# Mutational analysis of a minibinder against a sigma-70 family factor

The target was a sigma-70 family RNA polymerase sigma factor from Bacillales.

Target sequence: MDEEDIQRASAQADDVQLLDDLMRTYGPELKRIAYLYVHDRTECEDIIQEVFTSCFKNSSRFRHEAEYKTWLTRITINKCRDHQRRWSFRNLIYKSAIRSADMDHSAETHVIAAFDSAQLARSLFRLTPKFKDVLILYYYQELTMKEIAAVLDISINTVKSRLLRGKKALQEQLERSEQRG

Starting minibinder sequence: MTRRSRRRARRLVRRMARALSAFLELTNNDDDDDDDDDRPGRDEAPAFKLFVEAILELLEVEEEDERAR

This is the structural model for those sequences.
């Protein structure tokens, strides 16, 4: 057994420990974020496994990354977008709207109002992806605008603009929901 | 389709609307403390998290309802 074999085995053990620490520290939070994009618990578990597998395979960056939260968040959002083609977020909102309509046999107006209320539940999911990203990163993950700019590879001024426009889009959805019911 | 799940879903939708409304009203407030430019106001993130939490709870209600079938 030469020294390079011993050093390689030790480096791999350190990487496994780091991976375990990152999964324990960030896994639950990243899974909650994935739910906001994909809306399926099983797919979210698969996405989180893919995130950590991907970061482990990139061993050079994995060991040298200074900002794991921002790096892992970026990977998670990218993986979520890859999986959105497979998962239809309408399943949750559509099922809720249909179930409400089935349980309420009153006037046709109540059926329409139940469907419009389900649209508010979809308001965050239906946002333009770039607005959804900044709202989640800023207000839910509480990243700074500088960190968000780095995660999304955009300017701080663009982060500010997208936050404003995202809030406007949510306001419009809320107003539409309140007028209908 | 349980009556309990339906009532819980309706409560969650109302909570979601109230939390979103509160969040949007807070983002127009300029008289908060002297926080740094890089972070949301003291009350803004908690209000948004309540909105998100209502969404996440609705997802759990849908998953519980599917398992009960």
């Amino acid at each position: 057994m030469d020294e390079e074999d011993i050093q390689r085995a030790s480096a791999q053990a350190d990487d496994v420990q780091l991976l375990d620490d990152l999964m324990r520290t960030y896994g639950p939070e990243l899974k909650r974020i994935a739910y906001l994009y994909v809306h399926d618990r099983t797919e979210c578990e698969d996405i989180i496994q893919e995130v950590f597998t991907s970061c482990f395979k990139n061993s050079s960056r994995f060991r040298h990354e200074a900002e794991y939260k921002t790096w892992l968040t970026r990977i998670t959002i990218n993986k979520c977008r890859d999986h959105q083609r497979r998962w239809s977020f309408r399943n949750l909102i559509y099922k809720s709207a249909i179930r409400s309509a089935d349980m309420d046999h009153s006037a046709e107006t109540h059926v329409i109002a139940a469907f419009d209320s389900a649209q508010l539940a979809r308001s965050l999911f239906r946002l333009t992806p770039k607005f959804k990203d900044v709202l989640i990163l800023y207000y839910y993950q509480e990243l700074t605008m500088k960190e968000i700019a780095a995660v999304l590879d955009i300017s701080i001024n663009t982060v500010k603009s997208r936050l404003l426009r995202g809030k406007k889009a949510l306001q419009e959805q809320l107003e539409r929901s309140e007028q209908r019911g | 389709m349980t009556r309990r799940s339906r009532r819980r879903a309706r409560r969650l939708v109302r909570r979601m609307a109230r939390a979103l409304s509160a969040f949007l009203e807070l983002t127009n407030n300029d008289d908060d403390d002297d926080d740094d430019d890089d972070r949301p106001g003291r009350d803004e993130a908690p209000a948004f998290k309540l909105f998100v939490e209502a969404i996440l709870e609705l997802l759990e209600v849908e998953e519980e309802d599917e398992r009960a079938r």

All structures and binding outcomes described here were predicted computationally, and none was measured experimentally.

## Helix 2 and the surface around target Y35

The first variant combined R6Q, F23L, L59A and D65A, and predicted binding was unchanged. Binder positions 6 and 65 had no stable contacts before or after. L23 still lay against target Y139 but no longer reached K167, while A59 kept target Y35 and lost H39. The full reach of the original side chains thus appeared dispensable. The starting design remained the parent sequence.

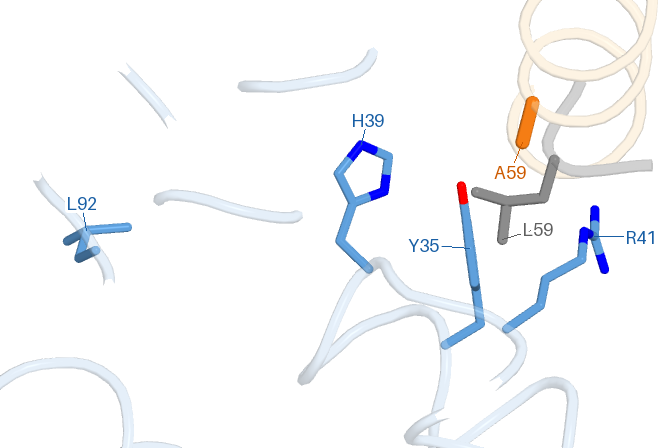
L59A beside target Y35, H39, R41 and L92, with the old side chain in gray, the new one in orange and target residues in blue. These views use one predicted model apiece and draw its polar contacts as dashes; the description keeps to bonds found in a majority of the models.

L59V with E62A was predicted to be tolerated, and the parent sequence was kept. V59 retained target H39 rather than Y35, and A62 gave up only a glancing contact with target S96. Binder position 59 evidently accepted smaller nonpolar residues that touched either ring.

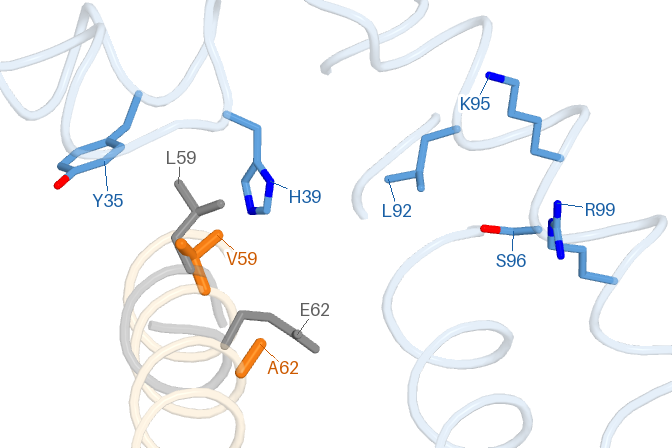
L59V and E62A near target Y35, H39, S96 and R99.

## The hydrophobic faces of the two helices

With L20F, E44N, I55L and E62K, predicted binding was greatly reduced. F20 added target L120 to its partners L170 and L174, and L55 added target A121 to L124 and F125. N44 stayed on target Y139, and K62 moved to target F115. However, the pose shifted, separating binder P40 from target Y139 and binder L59 from target H39. The bulkier F20 may have displaced the helices, although its effect was not isolated.

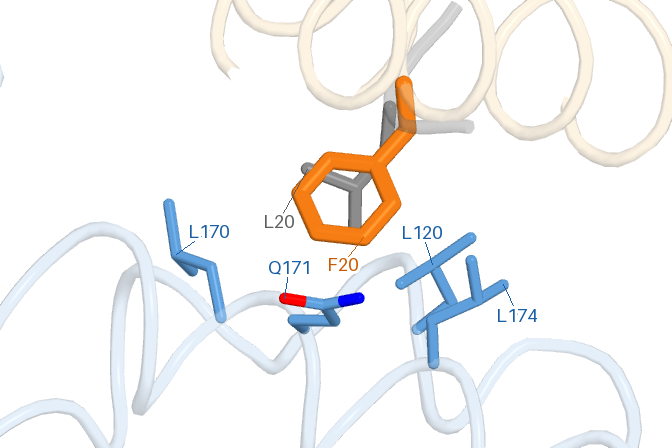
L20F among target L120, L170, Q171 and L174.

The combination of M16F, A45I, L59N and E62V was predicted to be severely damaging. F16 kept target L120 but lost A121. I45 remained against target E142, while binder K49 lost its packing there. N59 set a polar amide against target Y35 and F125, and V62 grazed target A118 and R122. A poorly fitting ring or a partly buried amide could have been responsible.

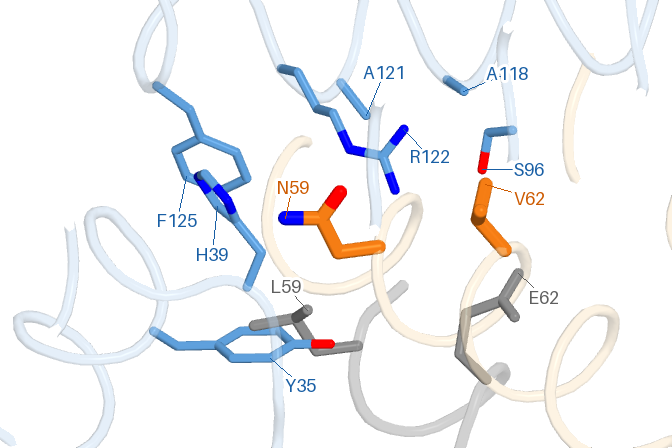
L59N and E62V with target Y35, H39, A118, R122 and F125.

Predicted binding was also sharply reduced by P40M with F48L. Binder P40 had rested on target Y138 and Y139, whereas M40 found no stable partner. F48 had spanned target L135, Y139 and Y140, but L48 reached only Y139. Although binder R39 and R42 made new polar contacts, these apparently could not replace the packing on the tyrosines.

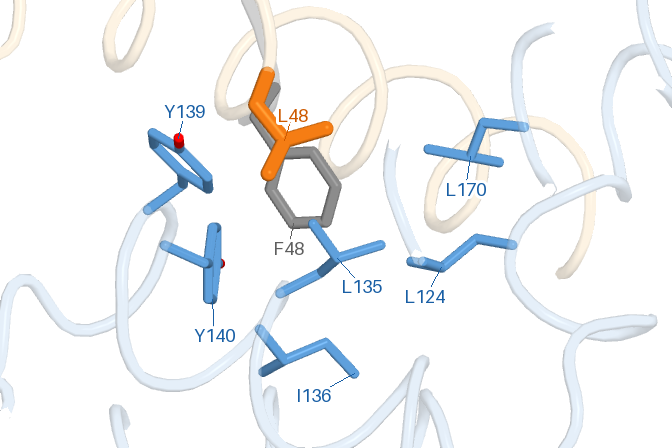
L48 in place of F48, near target L135, I136, Y139 and Y140.

L20E, L58F, E62Q and D65N together were predicted to be highly damaging. The complex could not be modelled with confidence, so no new contacts could be assigned. Binder positions 58, 62 and 65 had contributed little, but L20 had sat against target L170 and L174. Placing a carboxylate among these leucines was the most plausible cause.

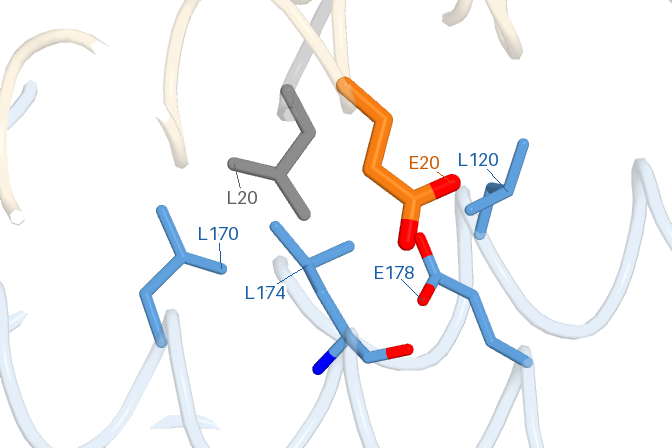
L20E with target L120, L170, L174 and E178.

## The connecting loop and the interface margins

For D38K with E53H, predicted binding was improved. Binder E53 had lacked a stable contact, whereas H53 packed against target Y140 and hydrogen-bonded to it, as suits a polar ring beside a tyrosine. K38 only brushed the target, losing the backbone hydrogen bond from D38 to target M145. Instead, binder D36 paired with the backbone of target M145 and K146 and packed on I156. Either the histidine or the rearranged loop could have supplied the gain, and both mutations entered the parent sequence.

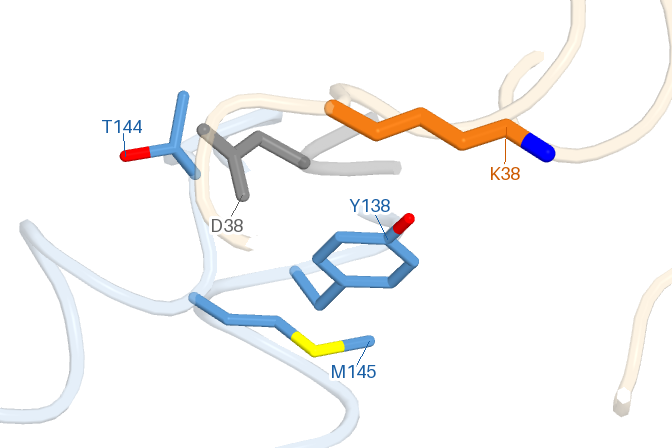
D38K beside target Y138, T144 and M145.

The next variant, carrying A17R, N28E, L58Y and E60M, was predicted to be advantageous. Binder A17 had scarcely reached the target, but R17 laid its long side chain on target L174 and hydrogen-bonded to S177. Y58 preserved packing on target A121, E28 made no stable contact, and M60 gave up a salt bridge to target R41. Binder T27 and D30 also gained hydrogen bonds to target K167 and Y139, respectively. Closer engagement of helix 1 probably outweighed the lost ion pair. This variant became the parent sequence.

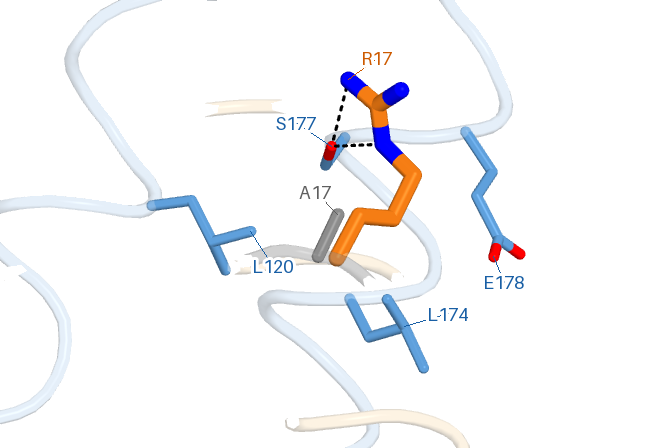
A17R near target L120, L174, S177 and E178.

R17S, L24V, D36E and P40M reduced predicted binding. S17 lost the hydrogen bond to target S177, and V24 kept target Q171 but not K167. M40 again lacked a partner. E36 kept the negative charge, yet lost the backbone pairing and the salt bridge that D36 had made with target K160, suggesting that charge alone did not secure the loop.

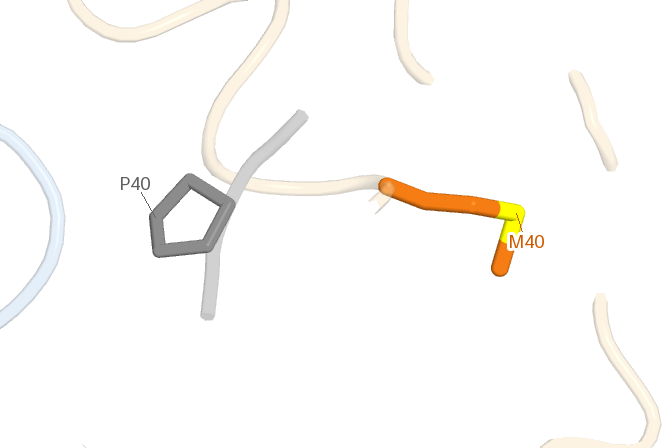
P40M with the old binder laid onto the new pose and no target residue close enough to draw.

M16I with R18E was predicted to be tolerated and was not carried forward. I16 covered target L120 and A121 as methionine had, consistent with a site suited to aliphatic side chains. The charge reversal at binder position 18 involved no stable target contact.

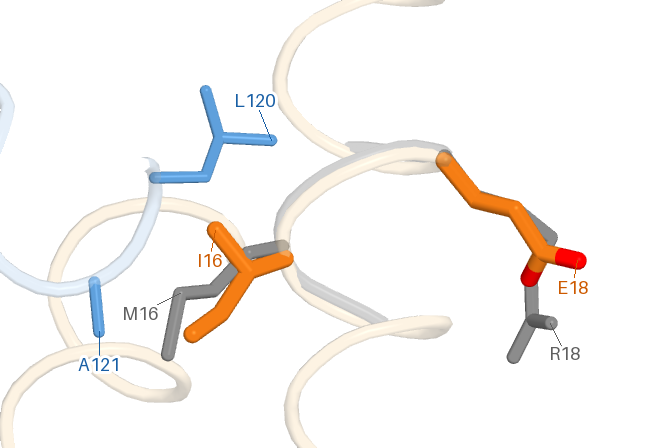
M16I and R18E, shown with target L120 and A121.

The set R17L, D36R, K38S and P40Y was predicted to be damaging. L17 packed on target L120 instead of L174 and could not hydrogen-bond to S177. R36 merely grazed target Y138, while S38 and Y40 had no stable partners. Binder T27 and D30 lost their hydrogen bonds, so disruption of the loop may have spread into helix 1.

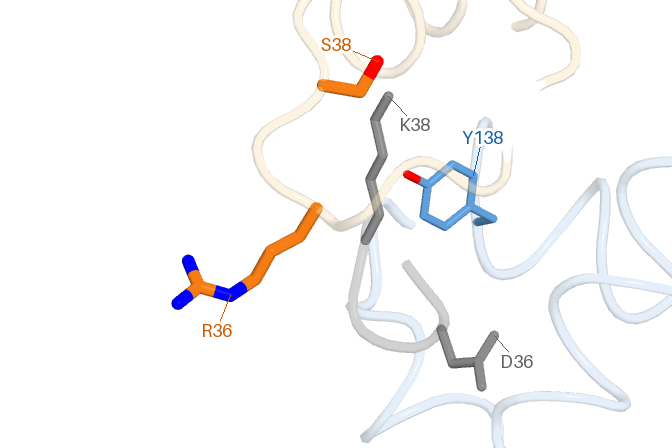
D36R and K38S near target Y138, with the old binder laid onto the new pose.

When R39P was paired with L56Y, predicted binding was reduced. Binder R39 had hydrogen-bonded to the backbone of target E142, packed on T144 and formed a salt bridge with E147. Proline, lacking that charged group, touched only target M145. Y56 kept target R32 and Y35 but lost L36, so either site could have contributed.

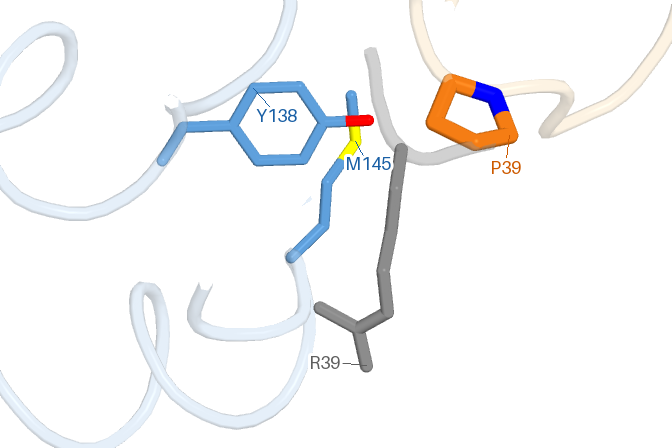
R39P beside target Y138 and M145, with the old binder laid onto the new pose.

A variant bearing D31E, R39L, P40E and I55V likewise had reduced predicted binding. E31 left target L164, L39 and E40 made no stable contacts, and the shorter V55 lost target L124. Binder R42 reached the backbone of target E142 and L143, but binder D36 lost its backbone pairing, suggesting that the loop was less well anchored.

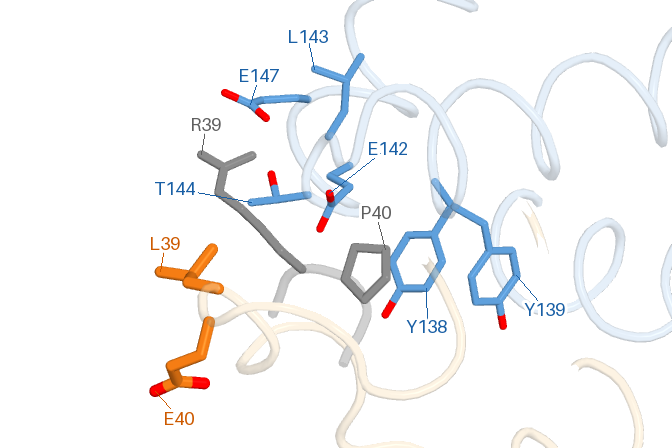
R39L and P40E with target Y138, Y139, E142, T144 and E147.

S21T, D33R, R39P and L56Y were together predicted to be damaging. T21 skimmed target L174 as serine had, and R33 lost a marginal contact with target K160. P39 had no stable partner, and Y56 again missed target L36. The recurrence pointed to the R39P and L56Y pair without separating their effects.

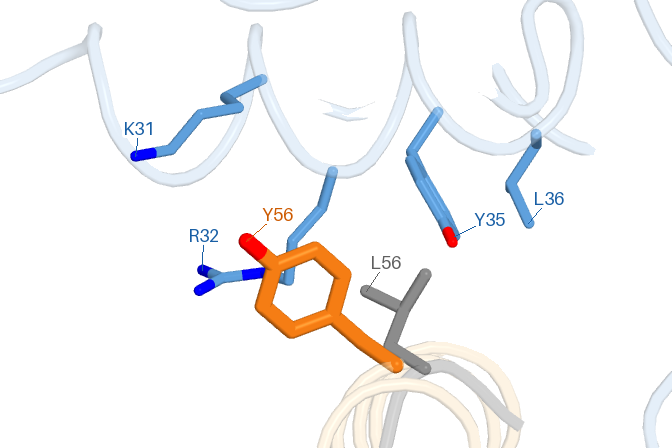
L56Y near target K31, R32, Y35 and L36.

Under R17G, D30V, K49F and I55S, predicted binding was markedly reduced. G17 lost the hydrogen bond to target S177, and V30 exchanged one to target Y139 for packing on M145. F49 still touched target Y140 and E142 but could not form the salt bridge to E142. S55 lost target L124 and only brushed A121. These losses, perhaps compounded by glycine destabilizing helix 1, offered a likely explanation.

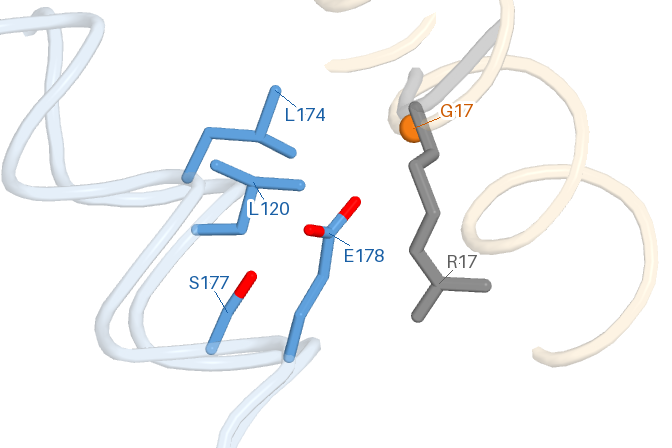
R17G with target L120, L174, S177 and E178.

## Requirements of the target surface

The best design was the variant carrying A17R, N28E, D38K, E53H, L58Y and E60M relative to the start. Its interface was modelled with confidence, and its predicted binding was improved.

Final sequence: MTRRSRRRARRLVRRMRRALSAFLELTENDDDDDDDDKRPGRDEAPAFKLFVHAILEYLMVEEEDERAR

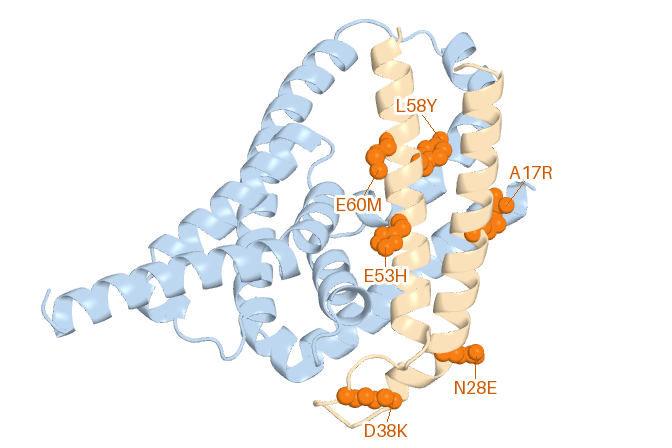
The final complex, with the target in pale blue, the binder in pale orange and side chains that differ from the start as orange spheres.

The predictions favored a closely fitted hydrophobic core, although mutations were always made in groups and individual preferences remained inferences. Binder L20 covered target L170 and L174, F48 spanned target L135, Y139 and Y140, I55 met target A121 and L124, and L56 reached target L36. Methionine or isoleucine served at binder position 16, and smaller nonpolar residues were tolerated at 59.

Around this core, the predictions favored a long polar side chain at binder position 17 for target L174 and S177, histidine at 53 for target Y140, and lysine at 49 for target E142. In the loop, they favored D36 near target K160, R39 near target E147 and P40 against target Y138 and Y139. Variants that replaced these loop residues, put a charge or a ring at binder position 20, or shortened the side chains at 48 or 55 all had reduced predicted binding, making these the changes to avoid.